The target is a dinitrogenase iron-molybdenum cofactor biosynthesis domain-containing protein from Flavobacteriaceae.

Target sequence: MNVIIPVEDLEKDKSTLAKGFHNTNYACIYNTLNGNYEWLSTSKISTSEDNLSLALKRKGIYTIITSHMPYLALRLFKESGLSVYKSKGKNLEENIDLFLKNELDTFSPQIQFKASSCSSSCSSCDTSCN

Starting antibody Fv, numbered sequentially along each chain: VH: QVQLVQSGAEVKKPGASVKVSCKASGYIFTNYAMHWVRQAPGQGLEWMGYINPSDGSTKYNEKFRGKATMTSDTSASTAYMELSSLRSDDTAVYYCARQERLFGPLGYWGQGTTVTVSS VL: DIVMTQSPSTLSASVGDRVTITCKASQDIYDYLAWYQQKPGKAPKLLISDADVLESGVPSRFSGSGSGTEFTLTISSLQPDDFATYFCQQLFDTPWTFGQGTKLEIK

Predicted complex (target, then binder):
Amino acid sequence: MNVIIPVEDLEKDKSTLAKGFHNTNYACIYNTLNGNYEWLSTSKISTSEDNLSLALKRKGIYTIITSHMPYLALRLFKESGLSVYKSKGKNLEENIDLFLKNELDTFSPQIQFKASSCSSSCSSCDTSCN
Amino acid sequence: QVQLVQSGAEVKKPGASVKVSCKASGYIFTNYAMHWVRQAPGQGLEWMGYINPSDGSTKYNEKFRGKATMTSDTSASTAYMELSSLRSDDTAVYYCARQERLFGPLGYWGQGTTVTVSS
Amino acid sequence: DIVMTQSPSTLSASVGDRVTITCKASQDIYDYLAWYQQKPGKAPKLLISDADVLESGVPSRFSGSGSGTEFTLTISSLQPDDFATYFCQQLFDTPWTFGQGTKLEIK
Repeated sequence: MNVIIPVEDLEKDKSTLAKGFHNTNYACIYNTLNGNYEWLSTSKISTSEDNLSLALKRKGIYTIITSHMPYLALRLFKESGLSVYKSKGKNLEENIDLFLKNELDTFSPQIQFKASSCSSSCSSCDTSCN
Repeated sequence: QVQLVQSGAEVKKPGASVKVSCKASGYIFTNYAMHWVRQAPGQGLEWMGYINPSDGSTKYNEKFRGKATMTSDTSASTAYMELSSLRSDDTAVYYCARQERLFGPLGYWGQGTTVTVSS
Repeated sequence: DIVMTQSPSTLSASVGDRVTITCKASQDIYDYLAWYQQKPGKAPKLLISDADVLESGVPSRFSGSGSGTEFTLTISSLQPDDFATYFCQQLFDTPWTFGQGTKLEIK
């Protein structure tokens, strides 16, 4: 299973996460079965959001780790069977370790529309968010 | 050097159609989405949608769905936008612009094509 | 749709002034905001991405700040070349929307 993470650089500092795909042209693909890392330009995956979920699936990528993601993208990814996890800090290897230990939270689509973040466990919109 | 060169100004009657071209050079055309943005006289900017030249897929601002049709010719590195059933309020400058990265901004713009619809 | 509201609509200033243009979003857009400059008869030019990242080739007197719902574009020392209309744009959700523009006039 492959995980994709937006990163700031391919060359000088390969271990620093970008805040999101909107802040960078680069990503790292991590293979959870063999532990291999692959750094590449995001243009090698997709040039637009419209086909991004299909392009990711064609590369065996069903998981995204990022600081944040637009609401419409989160909804489309969820509907396509992709999972999006919220990163903690900027270190690539630490975030991969947290993911493998099941210690990263998923994004909730409803958090994007409220004033501040809600936990991923918030399923009722009326009183329990944040 | 990235360059987007658009077709020349057009004058049309109501009910006609027009096809604006945007020829790209200086980069790999299929690596970047191409957006269209309009600006009516004395008005602000309005996003119309984009085309992904790698597979021809499109996304439209709902306001322009049925009005605008976006296509591309990868062998000519050219994006097109056709406007149908023109009305006087379609009078505007139409820009093509390249999206710089996923969820990213519009970094390179064509010079604009003025479309004037008058009876 | 996410509404982007700029203020002021028109700003008059002198060469050397510090000017600030404000953009407000109708909902949280995080840092998915760009600033553009447009001179009469010309296409817009990207100045700032990600709310505060200056694009290559843009003079250092331009800066952006803000996150969430409130954003500012600042010109630290206004030059004659800065006479233009400035637009903010949100890139958080489609349809992408622009502010109505701020026309910067030199006194």

All complexes here are computed models, so the structures and binding outcomes are predictions rather than measurements.

## Candidate 1: VL D31W

The substitution VL D31W, in CDR-L1, is predicted to weaken binding greatly. In the starting design, VL Asp31 forms a salt bridge with target Lys19 and hydrogen-bonds to target His22. With tryptophan, the Fv cannot be placed reliably on the target, probably because the bulky, neutral ring cannot reproduce these polar interactions. The starting design remains the parent.

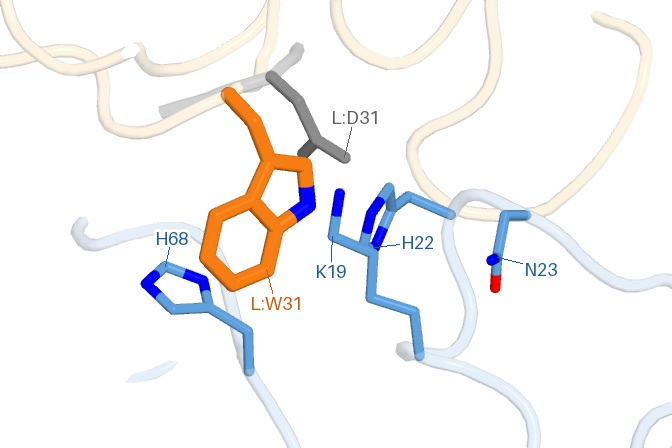
VL D31W, with the old side chain in gray, the new one in orange, and target Lys19, His22, Asn23 and His68 in blue. Each close-up shows one of several predicted models, with close polar atoms joined by dashes; only those that persist from model to model count as bonds in the text.

## Candidate 2: VH N31D and VL V53S

Combining VH N31D in CDR-H1 with VL V53S in CDR-L2 gives a candidate that outperforms the parent in silico. Like the asparagine it replaces, VH Asp31 rests against target Ser43, but it adds a salt bridge to target Lys44 and a backbone hydrogen bond to target Thr47. VL residue 53 makes no consistent contact in either form. The new charge pair is thus the likelier cause, although neither substitution is tested alone. Both are carried forward.

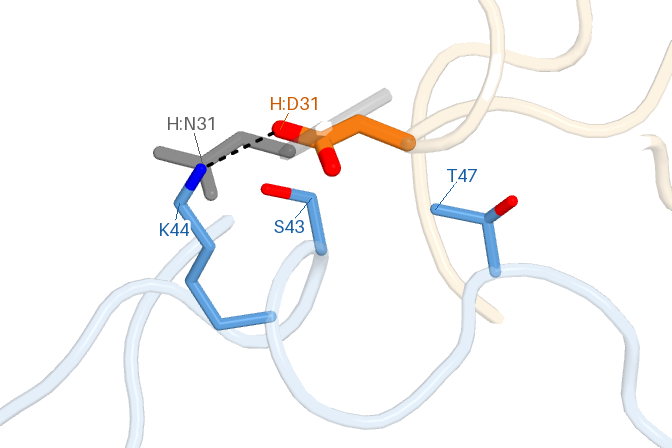
VH N31D beside target Ser43, Lys44 and Thr47.

## Candidate 3: VL F92I and D93N

Together, VL F92I and D93N in CDR-L3 are predicted to strengthen binding substantially. VL Phe92 lies against target Pro70 and Tyr71, whereas isoleucine keeps only the proline contact. VL Asn93 merely grazes target Leu72, against which the aspartate packed. Elsewhere, VH Asn52 gains a hydrogen bond to target Thr47 while VH Ala33 and Gln99 lose theirs, and VH Leu102 settles against target Ser48. These mixed shifts do not readily explain so large a gain. The candidate becomes the parent.

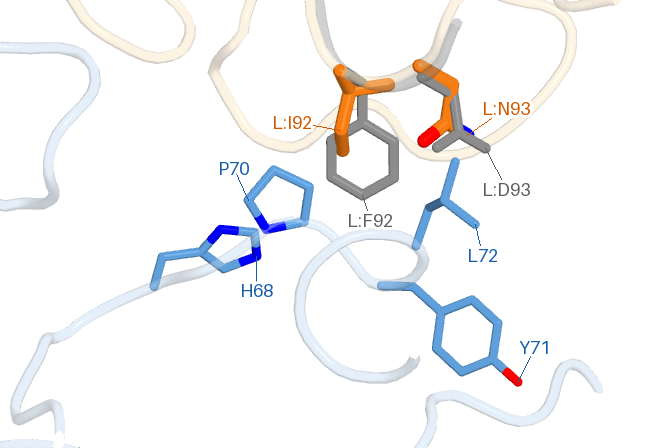
VL F92I and D93N with target His68, Pro70, Tyr71 and Leu72.

## Candidate 4: VH I28T and D31N

The CDR-H1 pair VH I28T and D31N ranks far worse than the parent and is discarded. VH Ile28 only brushes target Lys44, while VH Asp31 forms the salt bridge to it. The candidate has no dependable binding pose. Losing the charge plausibly contributes, but the starting design docks with VH Asn31, so the threonine or the changed background may also matter.

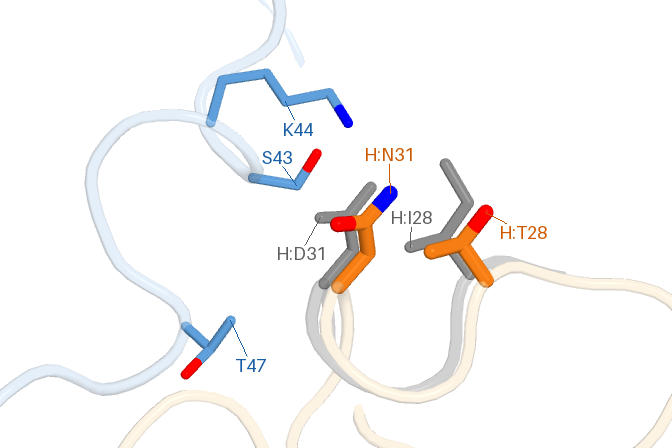
VH I28T and D31N, overlaid on the parent's pose, near target Ser43, Lys44 and Thr47.

## Candidate 5: VH F103W

In CDR-H3, VH F103W is predicted to be beneficial. The parent's phenylalanine sits among target Phe21, His22, Glu49, Met69, Pro70 and Ala73, with a backbone hydrogen bond to Glu49. Tryptophan preserves all of this and also reaches target Leu52. The larger ring appears to fill this mostly hydrophobic pocket better, outweighing a lost hydrogen bond between VH Asp55 and target Asn51. VH Trp103 is retained in the new parent.

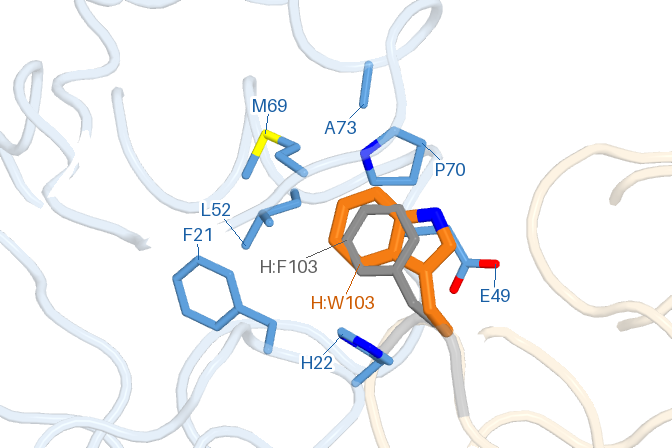
VH F103W among target Phe21, His22, Glu49, Leu52, Met69, Pro70 and Ala73.

## Candidate 6: VH W103H and VL D31S

A candidate carrying VH W103H and VL D31S underperforms severely in silico. No convincing complex emerges. Histidine is smaller and more polar than tryptophan, so it probably fills the pocket around target Phe21 and Met69 poorly, and serine cannot form the salt bridge to target Lys19. Either loss could be responsible, and neither substitution is kept.

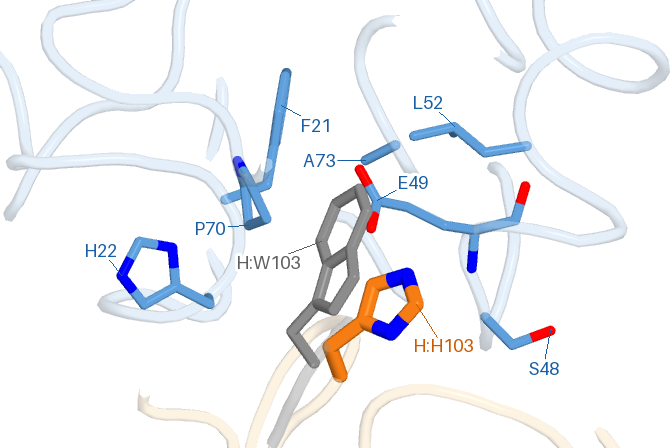
VH W103H with target residues including Phe21, His22, Leu52 and Pro70.

## Candidate 7: VH D31F and S57G

VH D31F, paired with VH S57G in CDR-H2, is predicted to be strongly deleterious. Phenylalanine still touches target Lys44, but gives up the salt bridge and the contact with target Ser43. Glycine, having no hydroxyl, loses the hydrogen bond from VH Ser57 to target Asn51. Nonpolar contact seems a poor exchange for these polar links, though the two effects cannot be separated. The parent is unchanged.

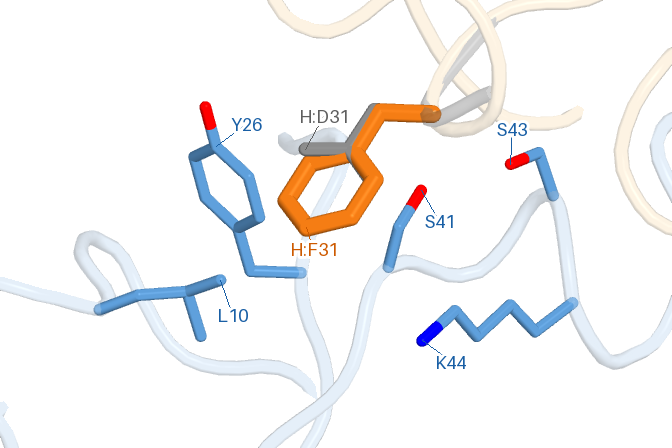
VH D31F, with the parent overlaid on the new pose, near target Tyr26, Ser43 and Lys44.

## Candidate 8: VH Y32R

The CDR-H1 substitution VH Y32R is predicted to be neutral. Tyrosine makes only glancing contact with target Thr47, and arginine does no more than skim target Asn25, Ser43 and Thr47, while VH Asp31 and Arg101 lose some packing. A position at the edge of the interface can apparently accept quite different side chains. With no gain, the parent keeps its tyrosine.

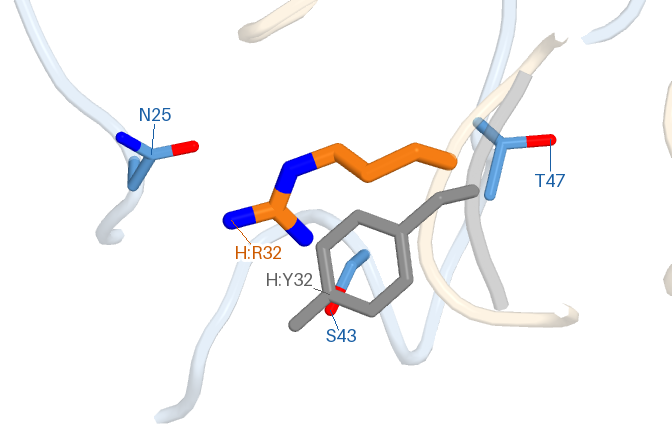
VH Y32R beside target Asn25, Ser43 and Thr47.

## Candidate 9: VL Y30F and Y32R

With VL Y30F and Y32R in CDR-L1, the Fv ranks far worse. In the parent, VL Tyr30 leans on target His68, while VL Tyr32 hydrogen-bonds to target His22 and His68 and packs against both and Pro70. The candidate's placement is uncertain. Arginine is the more drastic change, at the more connected position, and so is the likelier cause, but the pair does not prove it. Both substitutions are dropped.

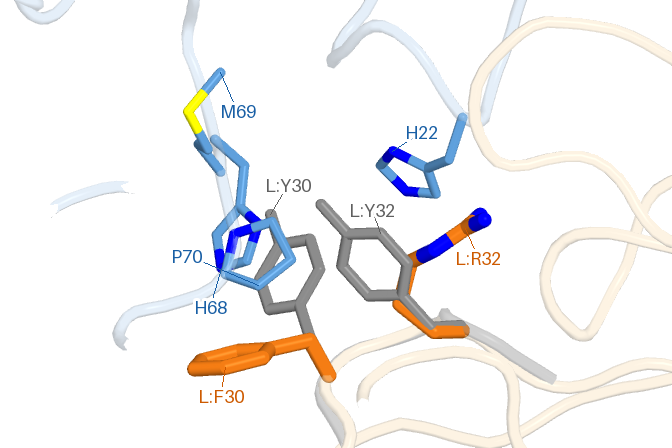
VL Y30F and Y32R, overlaid on the parent's pose, with target His22, His68, Met69 and Pro70.

## Candidate 10: VH K59S and L102D

Introducing VH K59S in CDR-H2 and VH L102D in CDR-H3 is predicted to weaken binding sharply. VH Lys59 forms a salt bridge with target Asp50, and VH Leu102 nestles against target Phe21, Ser46, Ser48 and Leu52. The candidate docks differently, with VH Ser59 hydrogen-bonding to target Arg75 and VH Asp102 to target Asn51, Leu52 and Ser53. Removing a charge pair while putting a carboxylate against nonpolar residues probably disfavors the original pose. The parent stands.

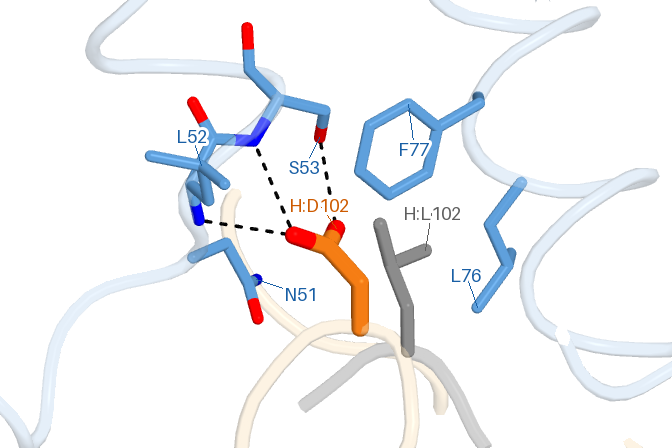
VH L102D, with the parent overlaid on the new pose, near target Asn51, Leu52, Ser53 and Phe77.

## Candidate 11: VH A33V

VH A33V, in CDR-H1, underperforms the parent by a wide margin in silico. Alanine lightly touches target Thr47; with valine the pose changes, and the residue just reaches target Ser43. Such slight contacts do not explain the penalty, though there may be too little room for a branched side chain. Alanine stays.

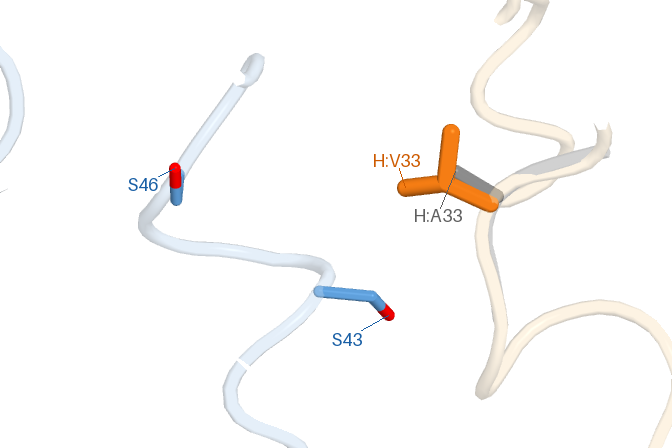
VH A33V, with the parent overlaid on the new pose, near target Ser43 and Ser46.

## Candidate 12: VH N52H

In CDR-H2, VH N52H is predicted to be highly deleterious. VH Asn52 hydrogen-bonds to target Thr47 and Ser48, and its replacement leaves no well-defined complex. Histidine can also form hydrogen bonds, but its larger ring presumably cannot match the geometry of the amide. The substitution is not adopted.

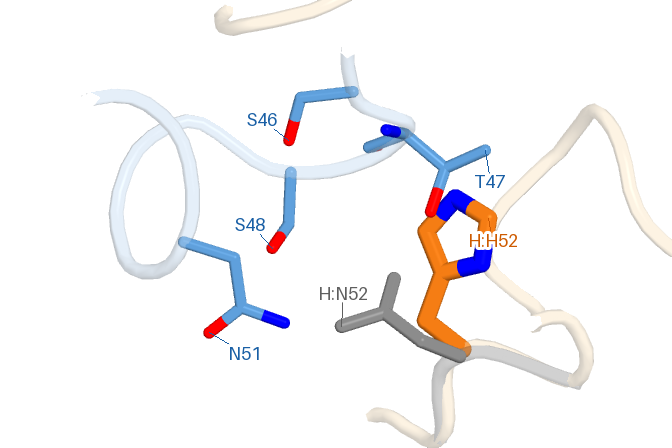
VH N52H, overlaid on the parent's pose, with target Ser46, Thr47, Ser48 and Asn51.

## Candidate 13: VL Y30L

The VL Y30L candidate ranks about level with the parent. Leucine lies against target Tyr71, whereas the tyrosine met target His68. VL Asp28 gains a hydrogen bond and packing with Tyr71, while VL Tyr32 loses both with His68. The gains and losses seem to cancel, and the parent is retained.

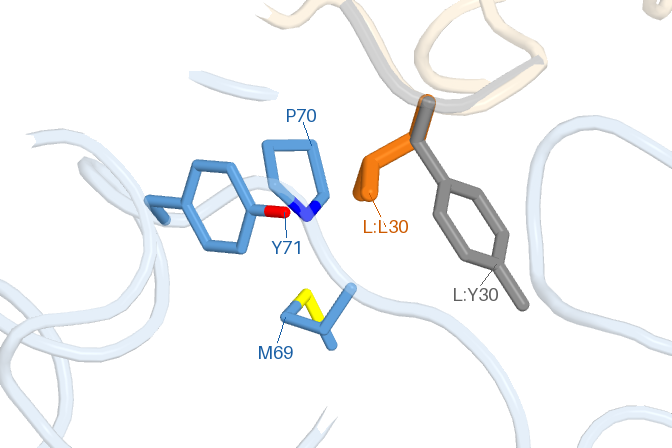
VL Y30L, with the parent overlaid on the new pose, near target Met69, Pro70 and Tyr71.

## Candidate 14: VH D31L and Q99N

VH D31L together with VH Q99N in CDR-H3 is predicted to weaken binding greatly. Leucine cannot form the salt bridge to target Lys44, and asparagine, being shorter than glutamine, may not reach target Glu49 to keep that hydrogen bond. The candidate yields no trustworthy pose, the two effects remain entangled, and neither substitution is carried forward.

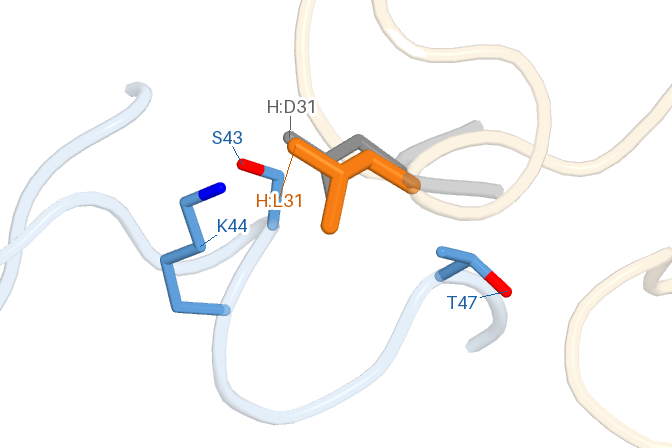
VH D31L, overlaid on the parent's pose, near target Ser43, Lys44 and Thr47.

## What the predictions favor

Candidate 5 is the best design overall and ranks far better than the start. It carries VH N31D and F103W with VL V53S, F92I and D93N.

Final sequence: VH: QVQLVQSGAEVKKPGASVKVSCKASGYIFTDYAMHWVRQAPGQGLEWMGYINPSDGSTKYNEKFRGKATMTSDTSASTAYMELSSLRSDDTAVYYCARQERLWGPLGYWGQGTTVTVSS VL: DIVMTQSPSTLSASVGDRVTITCKASQDIYDYLAWYQQKPGKAPKLLISDADSLESGVPSRFSGSGSGTEFTLTISSLQPDDFATYFCQQLINTPWTFGQGTKLEIK

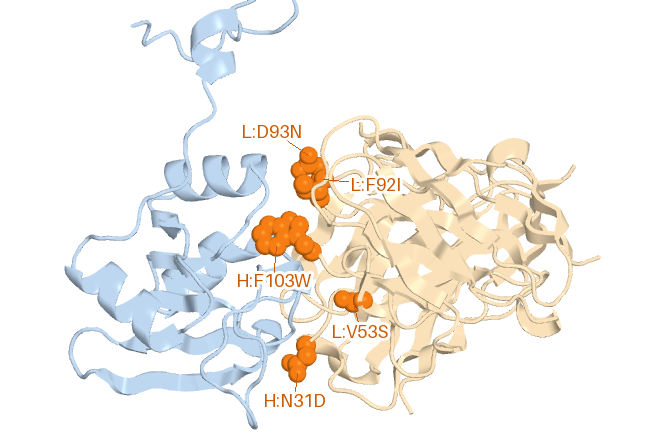
The final complex, with the target in pale blue, the Fv in pale orange, and side chains that differ from the start as orange spheres.

The predictions favor a hydrophobic center supplied by CDR-H3. A large aromatic at VH 103, preferably tryptophan, fills the pocket lined by target Phe21, Leu52, Met69 and Pro70, with nonpolar VH Leu102 alongside. Nearby, VL Tyr32 offers a ring and a hydroxyl to target His22 and His68. VL Ile92 meets target Pro70 and is favored as a pair with VL Asn93.

Around this center, the models prefer complementary charges: VH Asp31 for target Lys44, VL Asp31 for target Lys19, and VH Lys59 for target Asp50. Neutral polar side chains add hydrogen bonds, from VH Asn52 to target Thr47 and Ser48, VH Ser57 to target Asn51, and VH Gln99 to target Glu49.

Single substitutions argue against added bulk at VH 33, VH 52 and VL 31. Paired substitutions suggest, less directly, avoiding the loss of salt bridges, polar residues at VH 102 and 103, and arginine at VL 32. VH 32 and VL 30 appear more tolerant, accepting arginine and leucine respectively with little predicted change.